# A helical minibinder against ATP synthase subunit delta

The binder covered a mostly helical surface of the F0F1 ATP synthase subunit delta from Algiphilus. This surface has a hydrophobic centre, arginines around its rim and the flexible N-terminus at one edge. The 64-residue starting design lay across it with two helices and their connecting loop.

Target sequence: MSDSATSARPYARAVFELARDAGTLAAWRERLQALATLAGMADARALFGMPGVARQQLTDVVSEAAGIDDGAGRNFVRLLAVNRRLGLLPAIFEAFEALRREHEGTAEVTVTTATEVDESQRAKLVEAIERHLSLRADVRWDVDAELLAGARIRAGDQVIDATASSQLDQLRHALTA

Starting binder sequence: MSKEELERLERELEELEEKIDKGVKKYILSDDPKDIKSYALMIDANEDKAEEVQDKYKRVAKEA

Predicted starting complex, target first:
């Protein structure tokens, strides 16, 4: 377990509980996703560590770059800027998402395919995955050109290889249709 | 013995995380500059303490 994941946990829990109680989970997810994406960029990380930048100025720049214009969102950014913890944002997002998925009864699923999958095929595959799991699925899409055909589907610890004959023929048909 | 110490450190970490959680929520919802400064300092102090507890936990777990 990394130190970042442990340090991020109470931040993620605080935001999750606040968003759940206010009915703003979707909005906060968007904010955290944008912030995590920004914080993963090398230019942003360099800015976070720059010694001549006032913490309020950093708050303004990060908030604007992530499209955050509400008071609560800006307060969250300011807290992390003041305490020099903006670098935790990717870990905070991942922990927030784990809490959200548990709350909503959703499964984290990664689908890896040989080529990009268009939106029509993505929808069919998501439906098949959700039917198989009996849960909603939060799907990430990857491409691995080394796959010959079909898809590799990872749900939690489970790996489902739809490129080989298996009990998931529905998923294989959805992929090829 | 080592198992008991690891459990105490885990409980201590949970307590610190709860304090950070509560402080973060209050900070996010606050409009008062005095409260904002106070909560940020409290959060930072509890984070420092949590890092110490995490480090001690790792050392004890390695020796166990």

All structures and outcomes described here came from computation, and none was measured in an experiment. Each variant carried mutations in the binder and was compared with the parent, meaning the best design up to that point.

## Charges facing the target's Arg9 and Arg85

Glu17 to Arg, in helix 1, was predicted to impair binding. The glutamate had formed a salt bridge with the target's Arg9 and rested against Pro10. Arginine touched Pro10 and Thr6 but could not keep the bridge, which probably accounted for the loss.

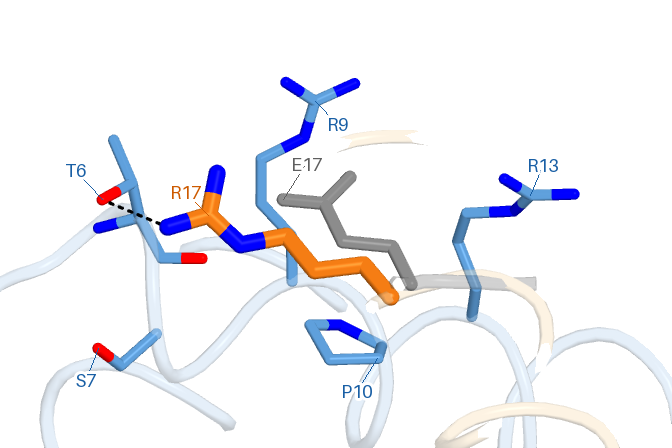
Glu17 to Arg near the target's Thr6, Arg9, Pro10 and Arg13, with the old side chain in gray, the new one in orange and target residues in blue. Dashes in these pictures mark polar contacts in a single prediction; the discussion ignores those that don't recur across predictions.

With Glu18 to Arg in helix 1 and Glu47 to Lys in helix 2, predicted affinity fell sharply. Position 18 made no lasting contact in either form. Glu47 had hydrogen-bonded to the target's Tyr11 and paired with Arg85, whereas lysine lost both interactions and put a positive charge beside that arginine. The binder's Glu51 also lost its bridge to Arg85. Position 47 was the likelier cause, although the two mutations were not separated.

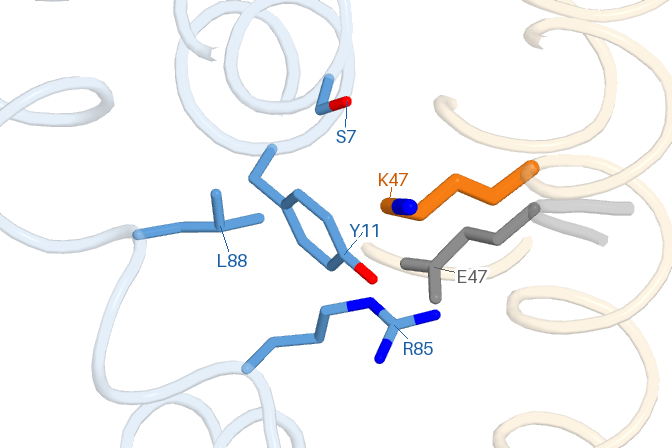
Glu47 to Lys beside the target's Ser7, Tyr11 and Arg85.

Glu51 to Gln, one turn along helix 2, was predicted to be harmless. The neutral amide gave up the salt bridge to the target's Arg85 and found no other steady partner. That bridge appeared dispensable, perhaps because Glu47 still engaged the arginine. With no gain, the parent was retained.

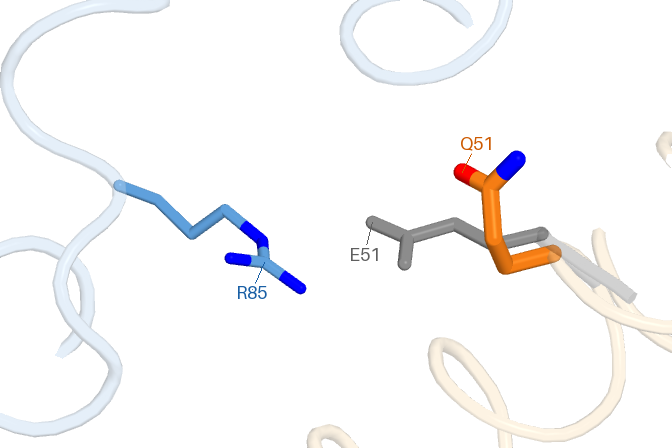
Glu51 to Gln near the target's Arg85.

## Packing along both helices

Ile43 to Leu, in helix 2, gave a predicted loss. Both side chains lay against the target's Leu79, so the contacts did not explain the result. Isoleucine branches closer to the backbone, and that shape may have fitted better.

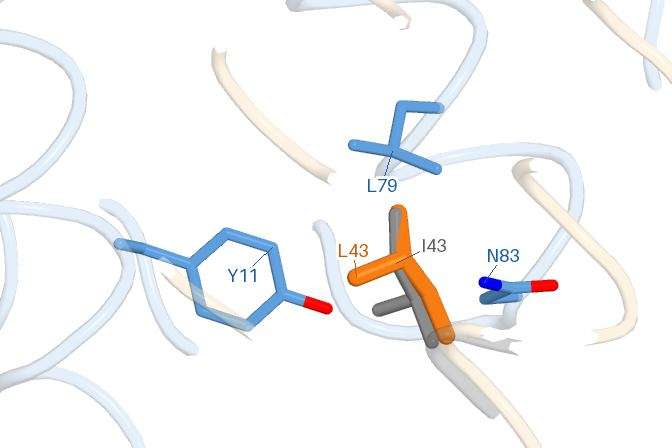
Ile43 to Leu among the target's Tyr11, Leu79 and Asn83.

Combining Lys25 to His in helix 1 with Ile43 to Leu also reduced predicted binding. Lysine had touched the target's Ala14 and formed a salt bridge with the target's Glu17. Histidine, shorter and mostly neutral, met Leu18 instead. Leu43 stayed on Leu79, but the binder's Ala40 and Asp44 lost their contacts with the target's Asn83. Because Leu43 was already unfavorable alone, the histidine's own effect remained uncertain.

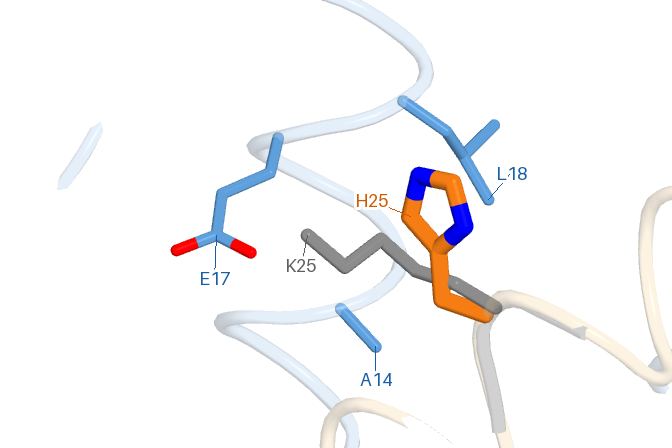
Lys25 to His near the target's Ala14, Glu17 and Leu18.

Ile20 to Glu, in helix 1, was predicted to be very harmful. Glutamate still reached the target's Pro10, but it placed a charge where a hydrocarbon side chain had covered the proline ring. On helix 2, Asp44 lost contact with the target's Asn83, and Glu47 and Glu51 each lost an interaction with Arg85. The likely cost of partly burying a carboxylate thus came with loosening elsewhere.

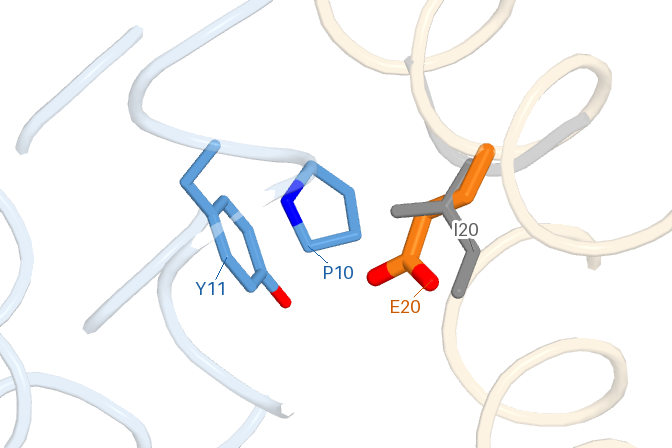
Ile20 to Glu beside the target's Pro10 and Tyr11.

## Around the target's Tyr11 and Arg13

Predicted affinity fell when Glu47 to Arg was paired with Lys58 to Gly, both in helix 2. Arg47 hydrogen-bonded to the target's Ser7, but it abandoned Tyr11 and faced Arg85 with a like charge. Glycine removed the salt bridge between Lys58 and the target's Asp3, and it also tends to destabilize helices. Either mutation could have contributed.

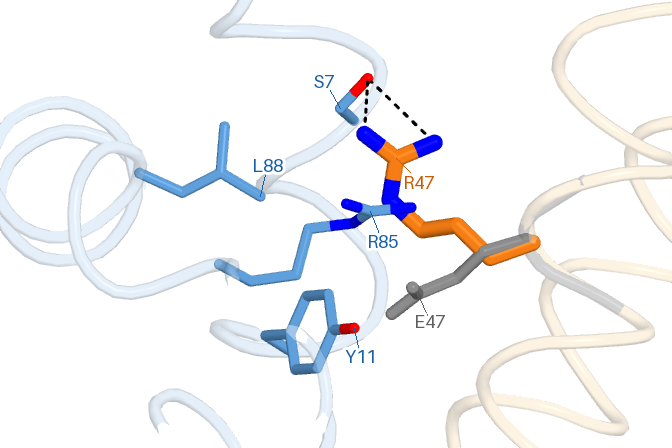
Glu47 to Arg beside the target's Ser7, Tyr11 and Arg85.

Ile43 to Ser together with Glu47 to Val brought a large predicted loss. Serine traded packing against the target's Leu79 for a hydrogen bond to Asn83. Valine touched Ser7, Tyr11 and Arg85 but could supply neither the hydrogen bond nor the salt bridge of the glutamate. The pair seemed to have put a polar group where hydrocarbon was needed, and the reverse, though their shares were unknown.

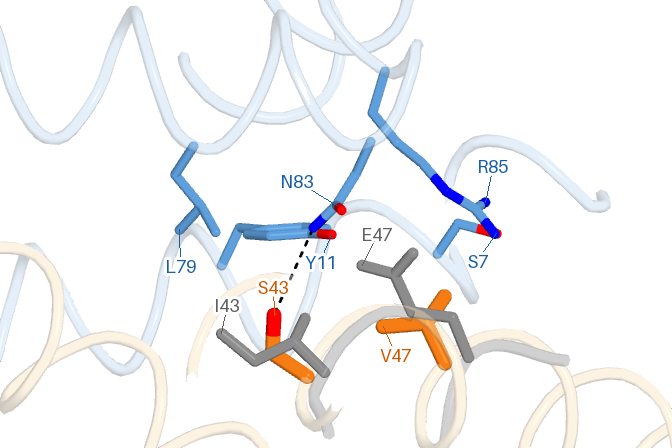
Ile43 to Ser and Glu47 to Val among the target's Tyr11, Leu79, Asn83 and Arg85.

Asp21 to Glu in helix 1, with Ser30 to Thr in the loop, was predicted to improve binding. The longer acid kept its contacts with the target's Arg13 and Ala14, reached Pro10 and formed a salt bridge with Arg13, while remaining near the like charge of the target's Glu17. Threonine preserved the backbone hydrogen bond to Asn75. The visible gains were at position 21, but neither mutation was tested alone. Both were carried into the new parent.

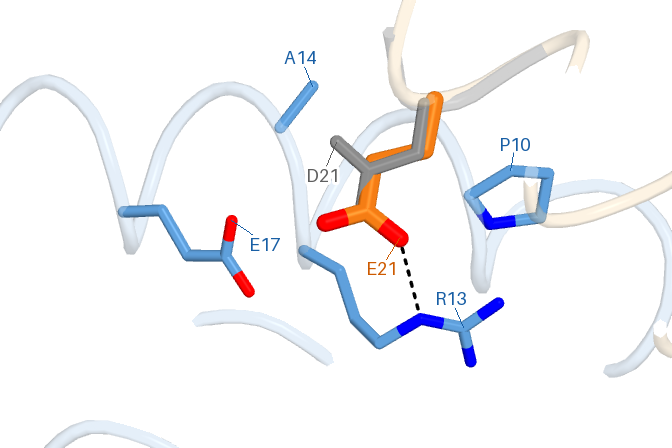
Asp21 to Glu near the target's Pro10, Arg13, Ala14 and Glu17.

Predicted affinity rose with Glu47 to Asp. Aspartate kept the hydrogen bond to the target's Tyr11 and the salt bridge to Arg85. The binder's Ile20 gained contact with Tyr11, while Glu21 lost its bridge to Arg13. The shorter acid may have let the binder settle closer around the tyrosine without sacrificing the polar interactions at position 47. This variant became the parent.

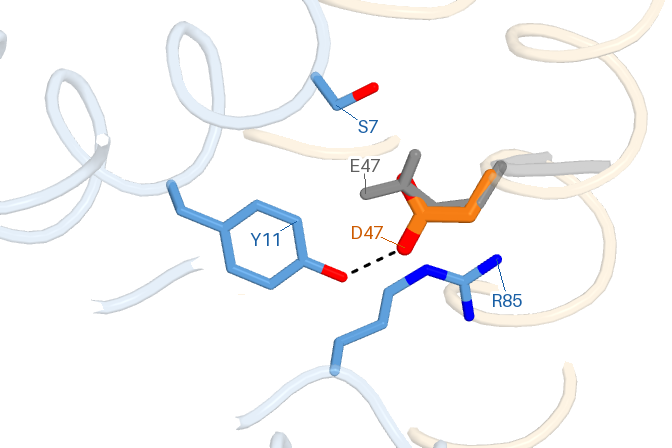
Glu47 to Asp beside the target's Ser7, Tyr11 and Arg85.

Glu21 to Ala left predicted binding unchanged, and the parent kept its glutamate. Alanine touched only the target's Pro10, giving up Arg13 and Ala14 but also removing a negative charge from beside the target's Glu17. These effects may have cancelled. In this background, position 21 did not appear to need an acid.

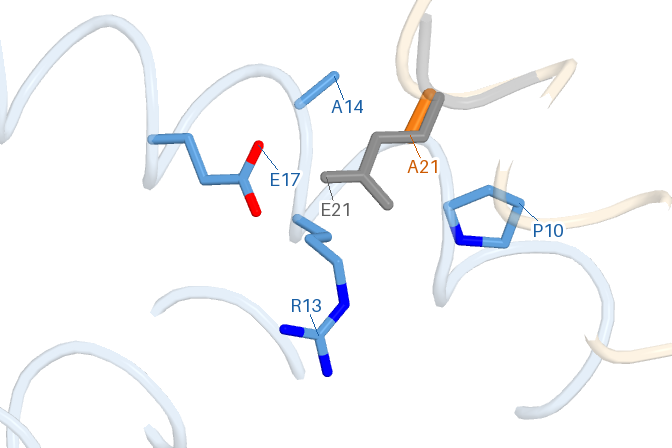
Glu21 to Ala near the target's Pro10, Arg13, Ala14 and Glu17.

## The hydrophobic centre and the N-terminal edge

Val24 to Thr in helix 1, with Asp32 to Pro in the loop, was predicted to impair binding severely. The complex could not be modelled with confidence, so no new contacts could be assigned. In the parent, Val24 sat among the target's Tyr11, Ala14 and Leu79, while Asp32 had no steady partner. A hydroxyl in that nonpolar pocket could have been costly, but proline might equally have distorted the loop.

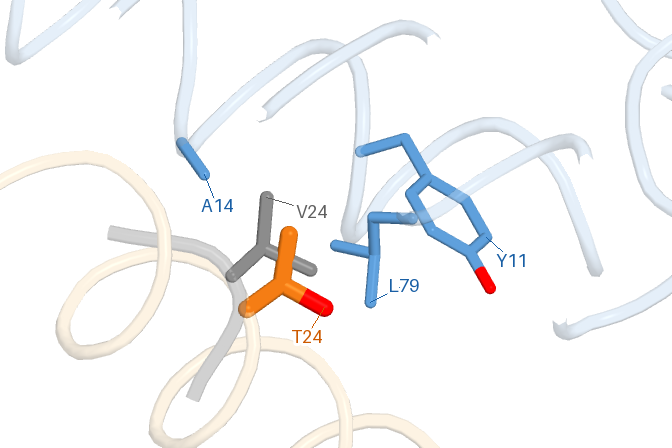
Val24 to Thr among the target's Tyr11, Ala14 and Leu79.

Asp55 to Lys, in helix 2, made no appreciable difference to predicted binding and was not kept. Aspartate had only grazed the target's Met1 and Ser2, and lysine made no persistent contact. The position was probably too peripheral for its charge to matter.

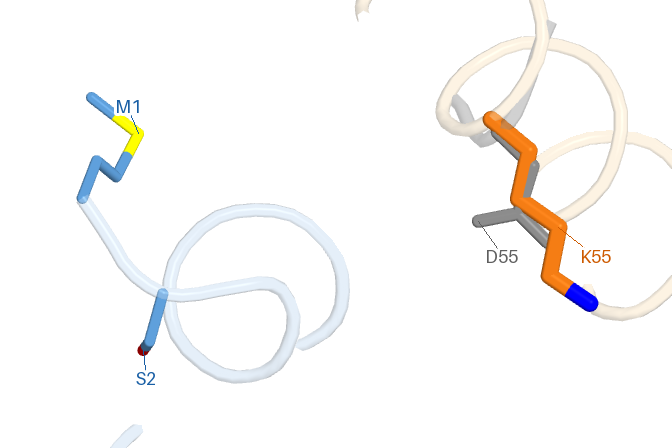
Asp55 to Lys near the target's Met1 and Ser2.

A large predicted loss followed Leu29 to Val in helix 1 combined with Asp48 to Tyr in helix 2. This variant also lacked a reliable bound model. In the parent, Leu29 covered the target's Leu18 and Asp48 formed a salt bridge with Arg85. Valine has less reach, and tyrosine is bulky and uncharged, so either could have disrupted the interface.

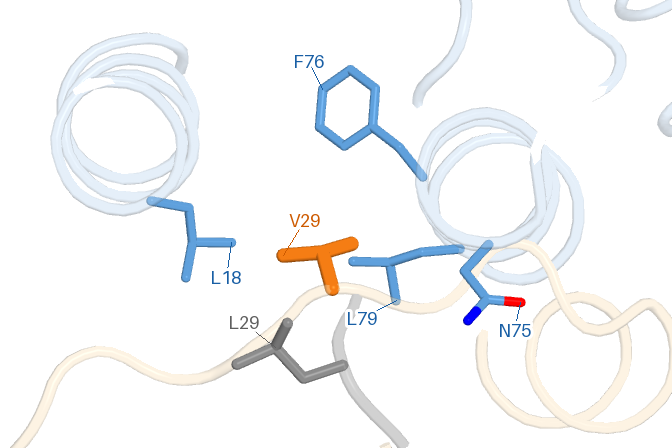
Leu29 to Val, with the variant laid onto the parent's pose, near the target's Leu18, Asn75, Phe76 and Leu79.

Gln54 to Phe, in helix 2, was predicted to be harmless. The ring kept the glutamine's contact with the target's Thr6 and added one with Asp3. This polar edge probably offered little hydrophobic surface to bury, and the parent stayed as it was.

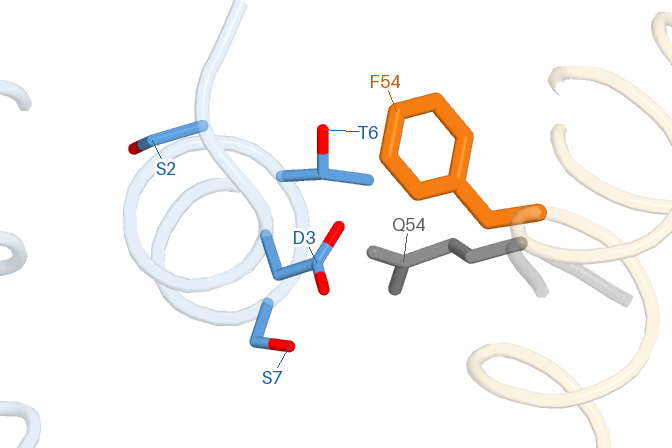
Gln54 to Phe near the target's Ser2, Asp3, Thr6 and Ser7.

When Glu7 to Ala in helix 1 accompanied Gln54 to Phe, predicted binding was again unchanged. Position 7 had no steady contact in either form, and Phe54 once more met the target's Asp3 and Thr6. The binder's Lys58 gained a salt bridge to Asp3, possibly offset by Asp55 approaching the same acid. Neither mutation was kept.

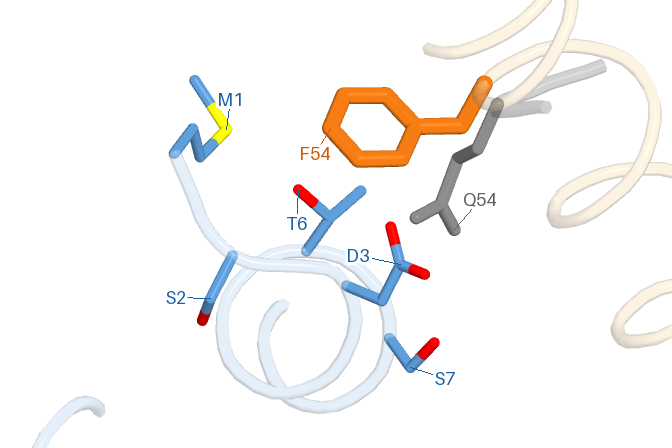
Gln54 to Phe, in the variant also carrying Glu7 to Ala, near the target's Met1, Asp3 and Thr6.

## The assembled interface

The best design carried Asp21 to Glu, Ser30 to Thr and Glu47 to Asp. Its interface was modelled with confidence, and its predicted binding was greatly improved over the start.

Final binder sequence: MSKEELERLERELEELEEKIEKGVKKYILTDDPKDIKSYALMIDANDDKAEEVQDKYKRVAKEA

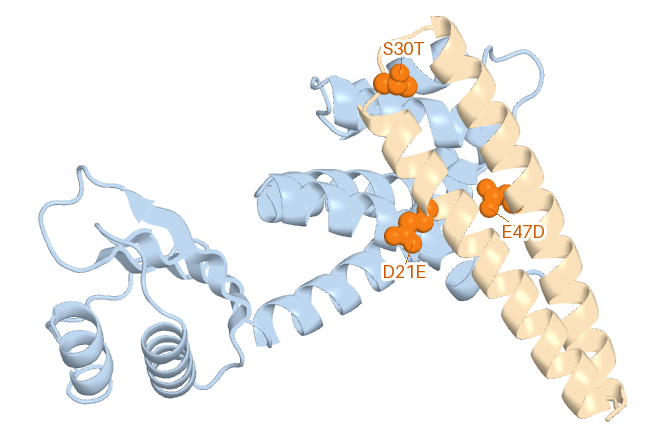
The whole final complex, with the target in pale blue, the binder in pale orange and the side chains that differ from the start as orange spheres.

The predictions favored nonpolar cover over the target's centre: binder Ile20 on Pro10 and Tyr11, Val24 among Tyr11, Ala14 and Leu79, Leu29 on Leu18, and Ile43 on Leu79. Single mutations supported isoleucine at 20 and 43, while the evidence for 24 and 29 came only from pairs. The binder's Tyr27 and Ile28, never mutated, extended this cover and hydrogen-bonded to the target's Arg78 and Asn75, respectively.

At the rim, the predictions favored acids facing arginines, particularly binder Glu17 against the target's Arg9 and a short acid at 47 engaging both Tyr11 and Arg85. The binder's Asp44, Asp48 and Glu51 also surrounded Arg85, though Glu51 was replaceable when tested. Binder positions 7, 21, 51, 54 and 55 tolerated substitution without a gain. The changes to avoid, on these predictions, were a positive charge at 17 or 47, polar or charged groups in the hydrophobic centre, and even the conservative swap to leucine at 43.